# Antibody Fv variants against a SnoaL-like domain-containing protein

The target is a SnoaL-like domain-containing protein from Actinomycetes.

Target sequence: MTMTTRPADLFRQGLRLLLDKDITAWVDLWDDAGVLEFPFAPEGWPKRLEGKAAVLDYLRHYPEHIDLHDFPDLEIHETTDPGRIVVEMRGVGLLVETGAPFDLTYVAVVTVADGLITHYRDYWNPLVVSPGGAADFTRSSR

Starting Fv: VH: QITLKESGPTLVKPTQTLTLTCTVSGFLVSEYQVHWIRQPPGKALEWLGVINGNGKTYYNAAFMSRLTITKDNSKNQVVLTMNNMDPVDTATYYCARFRMRTEAFDYWGQGTLVTVSS VL: DIQMTQSPSSLSASVGDRVTITCKASQDVVKLLAWYQQKPGKAPKLLIYDASKRFTGVPDRFSGSGYGTDFTFTISSLQPEDIATYFCQQTLELPYTFGQGTKLEIK

A model of the two together, with the target as the first chain:
């Protein structure tokens, strides 16, 4: 029996790894040359990370800042490209430093080839950025 | 403590509308999915539908013409409404929480038996 | 809809016995398969998720395995408090569907 990894199933596995705070395992779902983009990122925020090592470096400290609890809203849309999905999702949890609610809705366009993520466009909503919140999430390299 | 508790009538006449309320404690219904599942006496569990954290609903096609799930975030309650009840709808009705982390129903209410008879 | 077929429908065993229950899906559900315990007059309790992972507080005598369409639930050493009906469930796609259950009794 040939095991087939569907993009939607890989993505759901990835969400479980994020909920377990296992960023190393989440990055292992990526192709070595995979690209993470943030098309709506404001000025001063990263817009593109090239390669698995850059993705890991960016997300390595995410659990120190965001205590993610669940994804209570998730819709995965298949496209005419069998390797590409569009995901509407909502993540909920707490900001670790303040205890304030974390509650964000995302759209992602994710491309999978040979069972690995090759391209991930994270259309996060920049209108939710506040001082001390999402900026702390990304400050590990600066 | 996480608890879910179903409440409502235990006896309904054929053609009447059933309304059941799931009262939730220990988590917010605005942040977690709540599903309705029923179990006819001696039979398998049947999934009825879900209301997601943002209020979006999905229903089992077998029931969707007569089933509505709503919620009140301020009361932390989820409500099942099922029209045109029939004796075959006699079952224990449960509300349950679903999480992406497990992709399973991790907490269930005690259930309430609803009997449909004249 | 994905049909879940569970066997046996009932089972009688002695304390200390190894008990095995199987569940077959009508199509590939990968590993999105849960097992529940339901005692008479009580709600189901989650035991196993993701085919093989024990839920919090579940004793290690309970285990699950399988991938695709064929799944197995095992109690390694049956205890008196394990009298219950056991159900499998697929969580790959809506509508979620359940096995008919296996009623477990102790001799």

All structures and outcomes described here are computational predictions, and none has been tested at the bench.

## The charged helix and the strand edge

The first mutant, L:D50F in CDR-L2, is predicted to diminish binding sharply relative to the starting design. (H: and L: mark the antibody's heavy and light chains, each numbered sequentially; target residues have no prefix.) L:D50 forms a salt bridge with R16 on a target helix. With phenylalanine there, the complex cannot be modelled reliably, plausibly because a bulky, neutral ring cannot balance the arginine's charge.

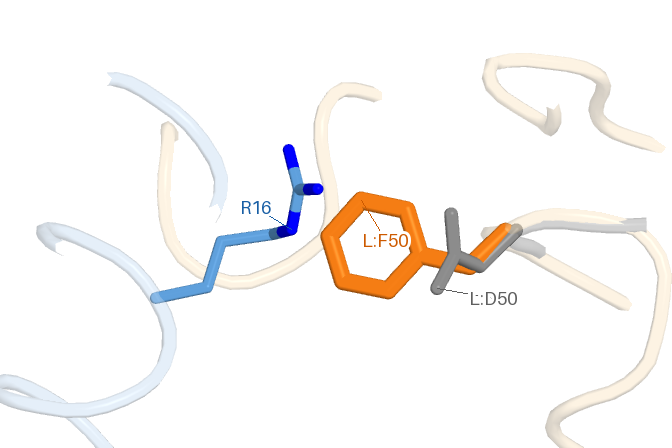
L:D50F is shown near R16, with the old side chain in gray, the new one in orange and the target in blue. Dashes in these pictures mark polar contacts in a single prediction; some don't hold up in repeat predictions, and the text doesn't count them.

H:E31Y in CDR-H1 is computed to be neutral. Glutamate and tyrosine both rest against V92 on a target strand, so the ring appears to add nothing useful. The starting design remains the current lead.

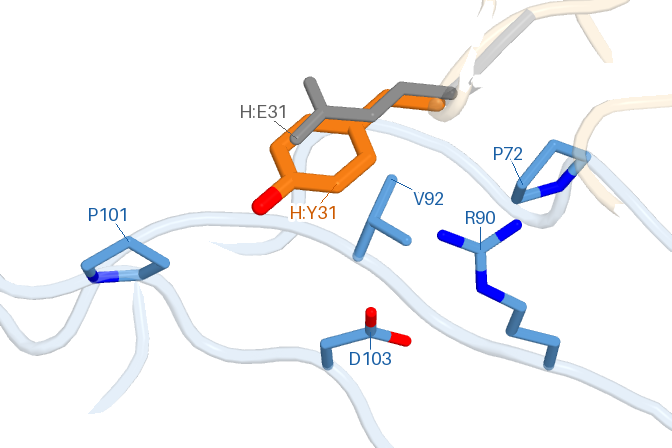
H:E31Y is shown with target residues including P72, R90 and V92.

In CDR-H3, H:E103F is computed to be strongly unfavorable. The glutamate makes salt bridges with R12 and R16, whereas the mutant has no dependable placement on the target. As at L:D50, the likely cost is the removal of an acid facing the helix's arginines.

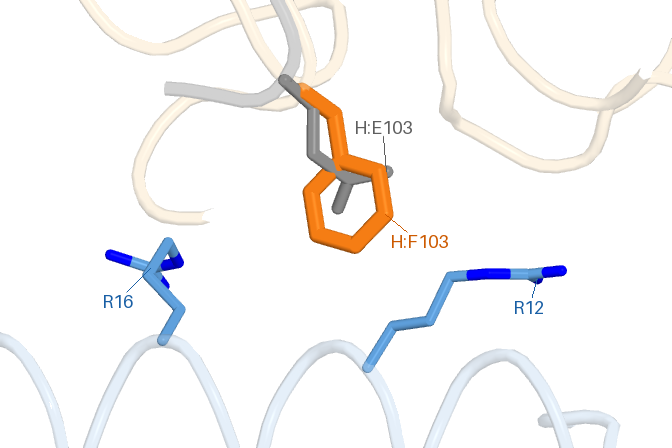
H:E103F is shown beside R12 and R16.

Replacing a CDR-H2 glycine, H:G53Q, is predicted to diminish binding greatly. The backbone of H:G53 hydrogen-bonds to D73, and the glutamine mutant yields no trustworthy arrangement of the complex. A side chain may crowd this close approach or disturb a loop shape that glycine permits.

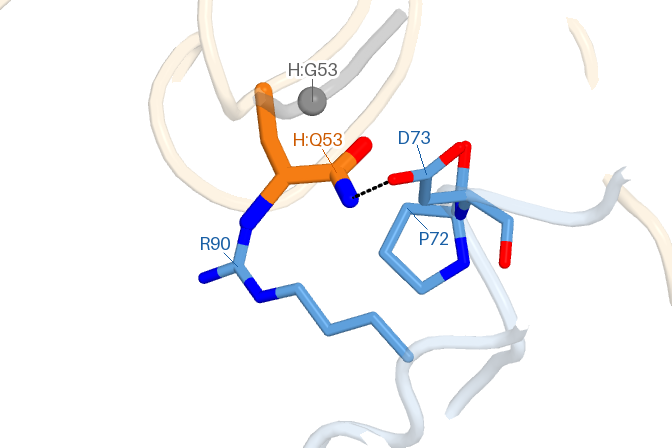
H:G53Q is shown with P72, D73 and R90.

## CDR-H3 between D70 and D20

H:R99T is predicted to boost binding substantially, and this mutant becomes the current lead. The arginine lies against D70 and hydrogen-bonds to the backbone of H69; threonine instead hydrogen-bonds directly to D70. Although arginine looks like the natural partner for an aspartate, it forms no salt bridge here, and a short hydroxyl side chain seems to fit better.

The surrounding contacts shift too. H:E31 gains a hydrogen bond to H69, the H:R101 backbone gains one to R16, and H:E103 settles against R12, while backbone bonds from H:G53 to D73 and from L:L92 to R12 disappear. Some of the benefit may therefore come from a reseating of the loops.

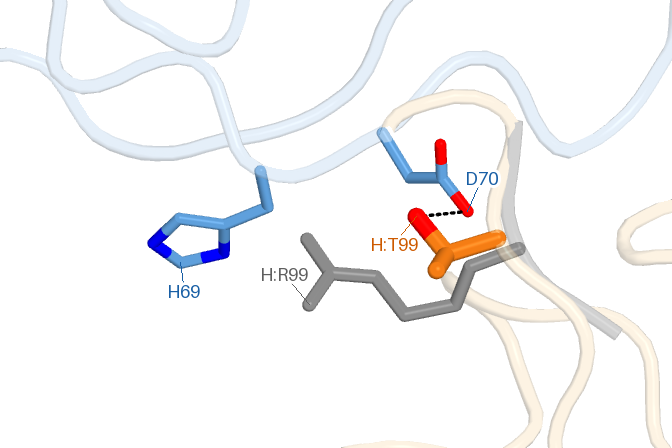
H:R99T is shown next to H69 and D70.

On this new background, H:R101V is computed to be highly unfavorable. The arginine forms a salt bridge with D20, lies along L19 and hydrogen-bonds to its backbone, while its own backbone bonds to R16. Valine retains only the packing against L19. Escaping the nearby positive charge of K21 apparently does not make up for the lost polar contacts. Elsewhere, H:G53 gains backbone bonds, but H:E31 loses its bond to H69, H:Q33 its bond to P72, and H:M100 its contact with F71.

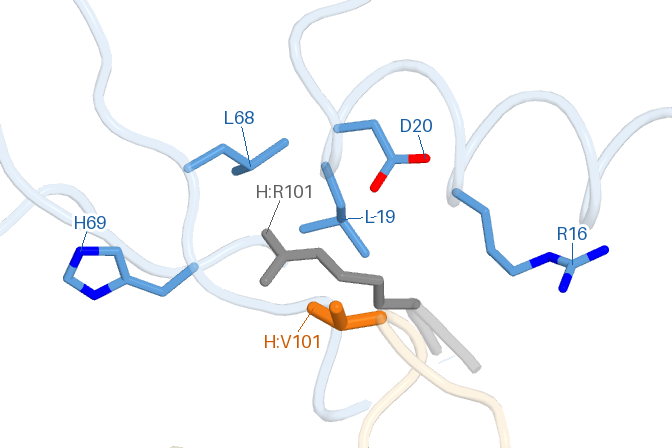
H:R101V is shown with target residues including R16, L19 and D20.

## CDR-H1 at R90 and V92

H:E31N is computed to be favorable and joins H:R99T in the current lead. The glutamate touches H69 and V92 and hydrogen-bonds to the histidine. Asparagine keeps the V92 contact but hydrogen-bonds to R90 instead. Backbone bonds also appear from H:G53 to P72 and D73, and from L:T91 to R12. Since tyrosine made no difference in the starting design, the advantage probably comes from a short, well-placed polar group that lets the neighboring loop approach the strand.

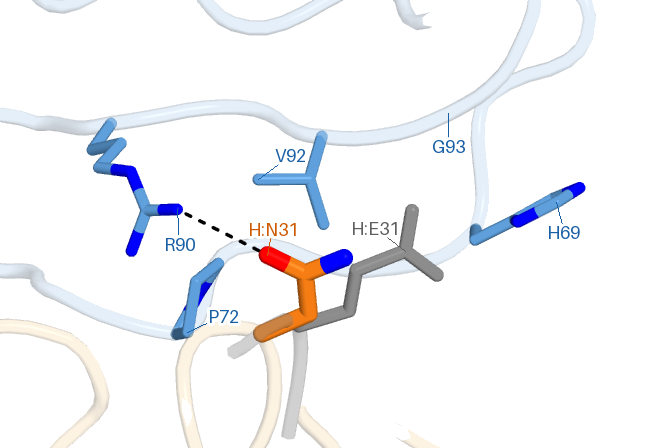
H:E31N is shown with target residues including H69, R90 and V92.

## Around R12 and R16

Predicted binding is essentially unchanged by L:T91S in CDR-L3, and the replacement is not kept. Either residue reaches R12 through its backbone, which would explain why the methyl group matters little. H:Q33 and H:K56 gain packing against P72 and E75 respectively, while H:T99 loses its bond to D70.

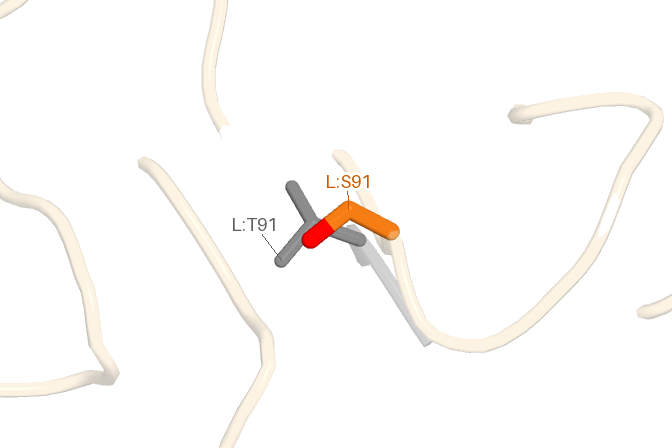
L:T91S is shown with no target residue near enough to draw.

H:E103Y is predicted to diminish binding. Tyrosine leans against R16 but gives up the glutamate's salt bridges to R12 and R16. Hydrogen bonds from H:Y58 to E75, H:T99 to D70 and L:T91 to R12 also go, although H:M100 picks up L15. Aromatic packing appears to be a poor substitute for charge pairing here.

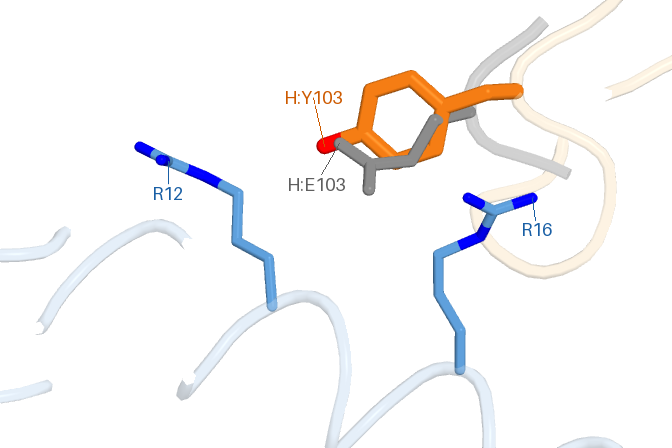
H:E103Y is shown with R12 and R16.

The conservative replacement H:E103D is computed to be unfavorable as well, so the glutamate stays. Aspartate preserves the salt bridges to R12 and R16, and H:M100 gains contacts with L15 and R16, while L:T91 loses its backbone bond to R12. These contacts do not clearly explain the decline. Possibly the shorter acid reaches the arginines only with less suitable geometry.

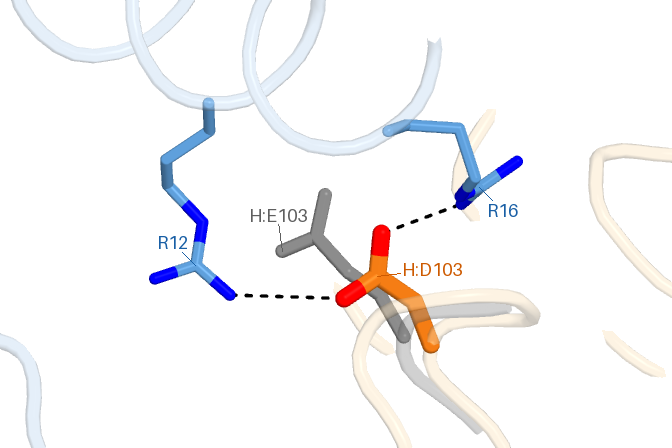
H:E103D is shown alongside R12 and R16.

## The heavy chain along P72 and D73

H:G53I is computed to be very unfavorable. In the current lead, the glycine backbone hydrogen-bonds to the backbone of P72 and also to D73. With isoleucine, the antibody's position on the target becomes uncertain, consistent with a site too tight for a branched side chain.

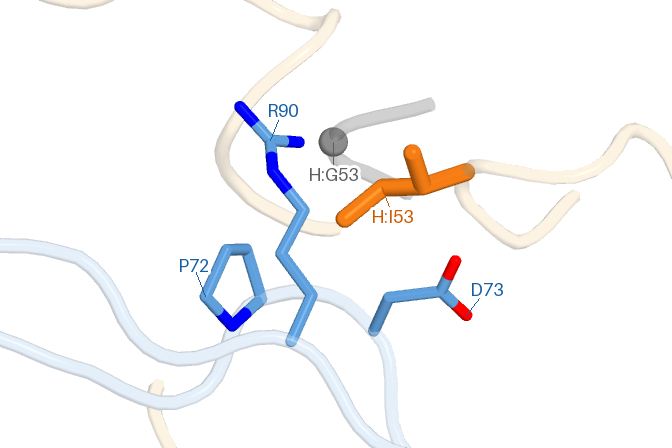
H:G53I is shown near P72, D73 and R90.

At the same position, H:G53E is predicted to diminish binding severely. Glutamate reaches across to touch R90, but the backbone bonds to P72 and D73 vanish, and neighboring H:N54 loses its hydrogen bonds and packing with D73. Amide, hydrophobic and acidic replacements all fare badly, which suggests that the loop depends on glycine's small size or backbone freedom.

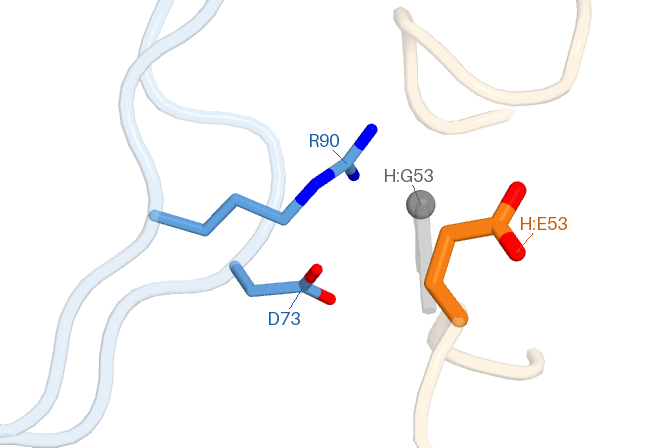
H:G53E is shown with D73 and R90, with the previous binder superimposed on the new pose.

H:Q33M in CDR-H1 leaves predicted binding about where it was and is not carried forward. The glutamine only grazes P72 in the current lead, whereas methionine packs against it. Meanwhile H:M100 loses contact with F71, so the gain and loss may cancel.

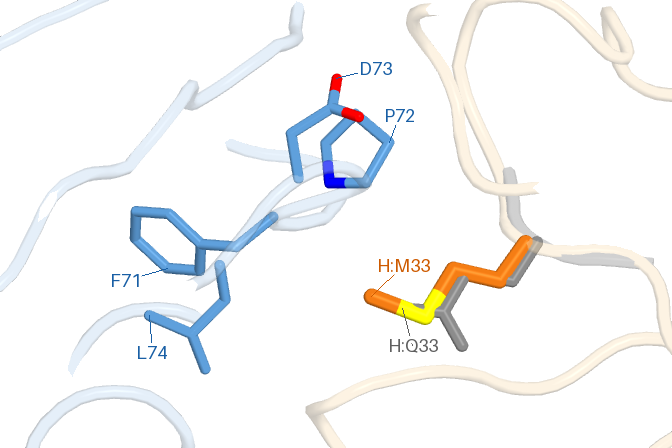
H:Q33M is shown with F71, P72, D73 and L74.

## The periphery in CDR-H1 and CDR-L1

H:S30W is computed to be neutral, and serine is retained. This position hydrogen-bonds to R90 through its backbone, which tryptophan does equally. H:Q33 gains packing against P72, but the large ring finds no target contact of its own.

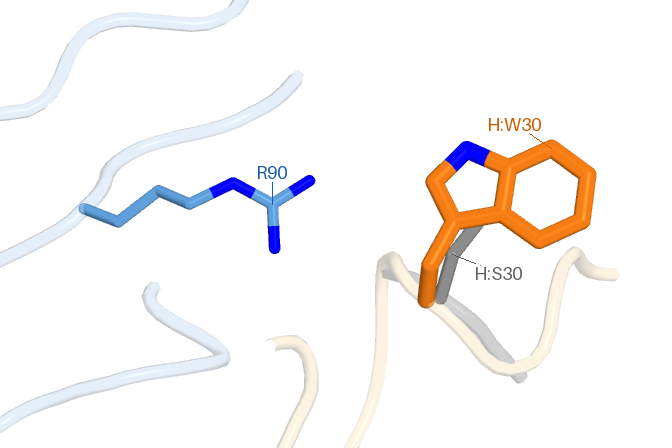
H:S30W is shown beside R90.

L:D28N makes no appreciable difference to predicted binding, so the current lead stands. Neither aspartate nor asparagine contacts the target consistently, which probably makes the charge unimportant here. Added packing between H:K56 and E75 brings no evident benefit.

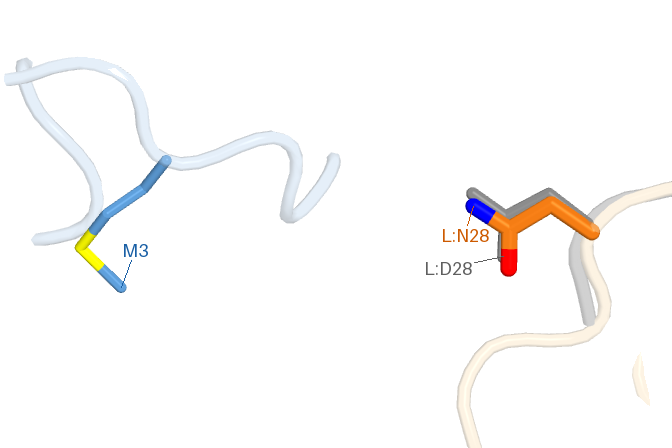
L:D28N is shown with the target's M3.

## The interface as a whole

The best design in the series carries H:R99T and H:E31N. Its interface is modelled with confidence, and it is predicted to bind far better than the starting Fv.

Final Fv: VH: QITLKESGPTLVKPTQTLTLTCTVSGFLVSNYQVHWIRQPPGKALEWLGVINGNGKTYYNAAFMSRLTITKDNSKNQVVLTMNNMDPVDTATYYCARFTMRTEAFDYWGQGTLVTVSS VL: DIQMTQSPSSLSASVGDRVTITCKASQDVVKLLAWYQQKPGKAPKLLIYDASKRFTGVPDRFSGSGYGTDFTFTISSLQPEDIATYFCQQTLELPYTFGQGTKLEIK

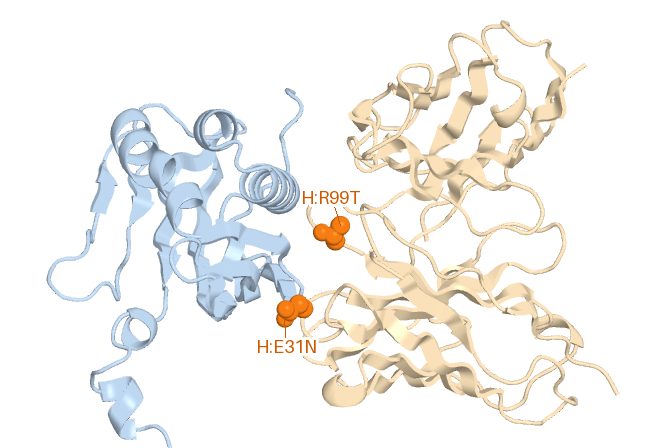
The whole final complex is shown with the target in pale blue, the binder in pale orange and the side chains that differ from the start as orange spheres.

Along the target's helix, the predictions favor complementary charges. R12 and R16 call for an acid at H:103, with glutamate preferred to aspartate, and R16 also pairs with L:D50. H:R101 supplies the length to lie along L19 and the positive charge to meet D20. H:M100 links the helix to the strand region by packing against R12, F71 and L74, though no mutant tests it.

Along the strands, the predictions favor small residues with well-placed hydrogen bonds: threonine at H:99 for D70, asparagine at H:31 for R90, and glycine at H:53 for a close backbone approach to P72 and D73. H:N54 at D73, and H:K56 and H:Y58 at E75, extend this polar surface but are likewise untested.

The changes to avoid, on these predictions, are aromatic rings in place of the acids facing the helix, any added bulk at H:53, a short hydrophobic residue at H:101 and a return to arginine at H:99. Little gain is expected from side-chain changes where contact runs through the backbone, as at H:30 and L:91, or is not sustained, as at L:28.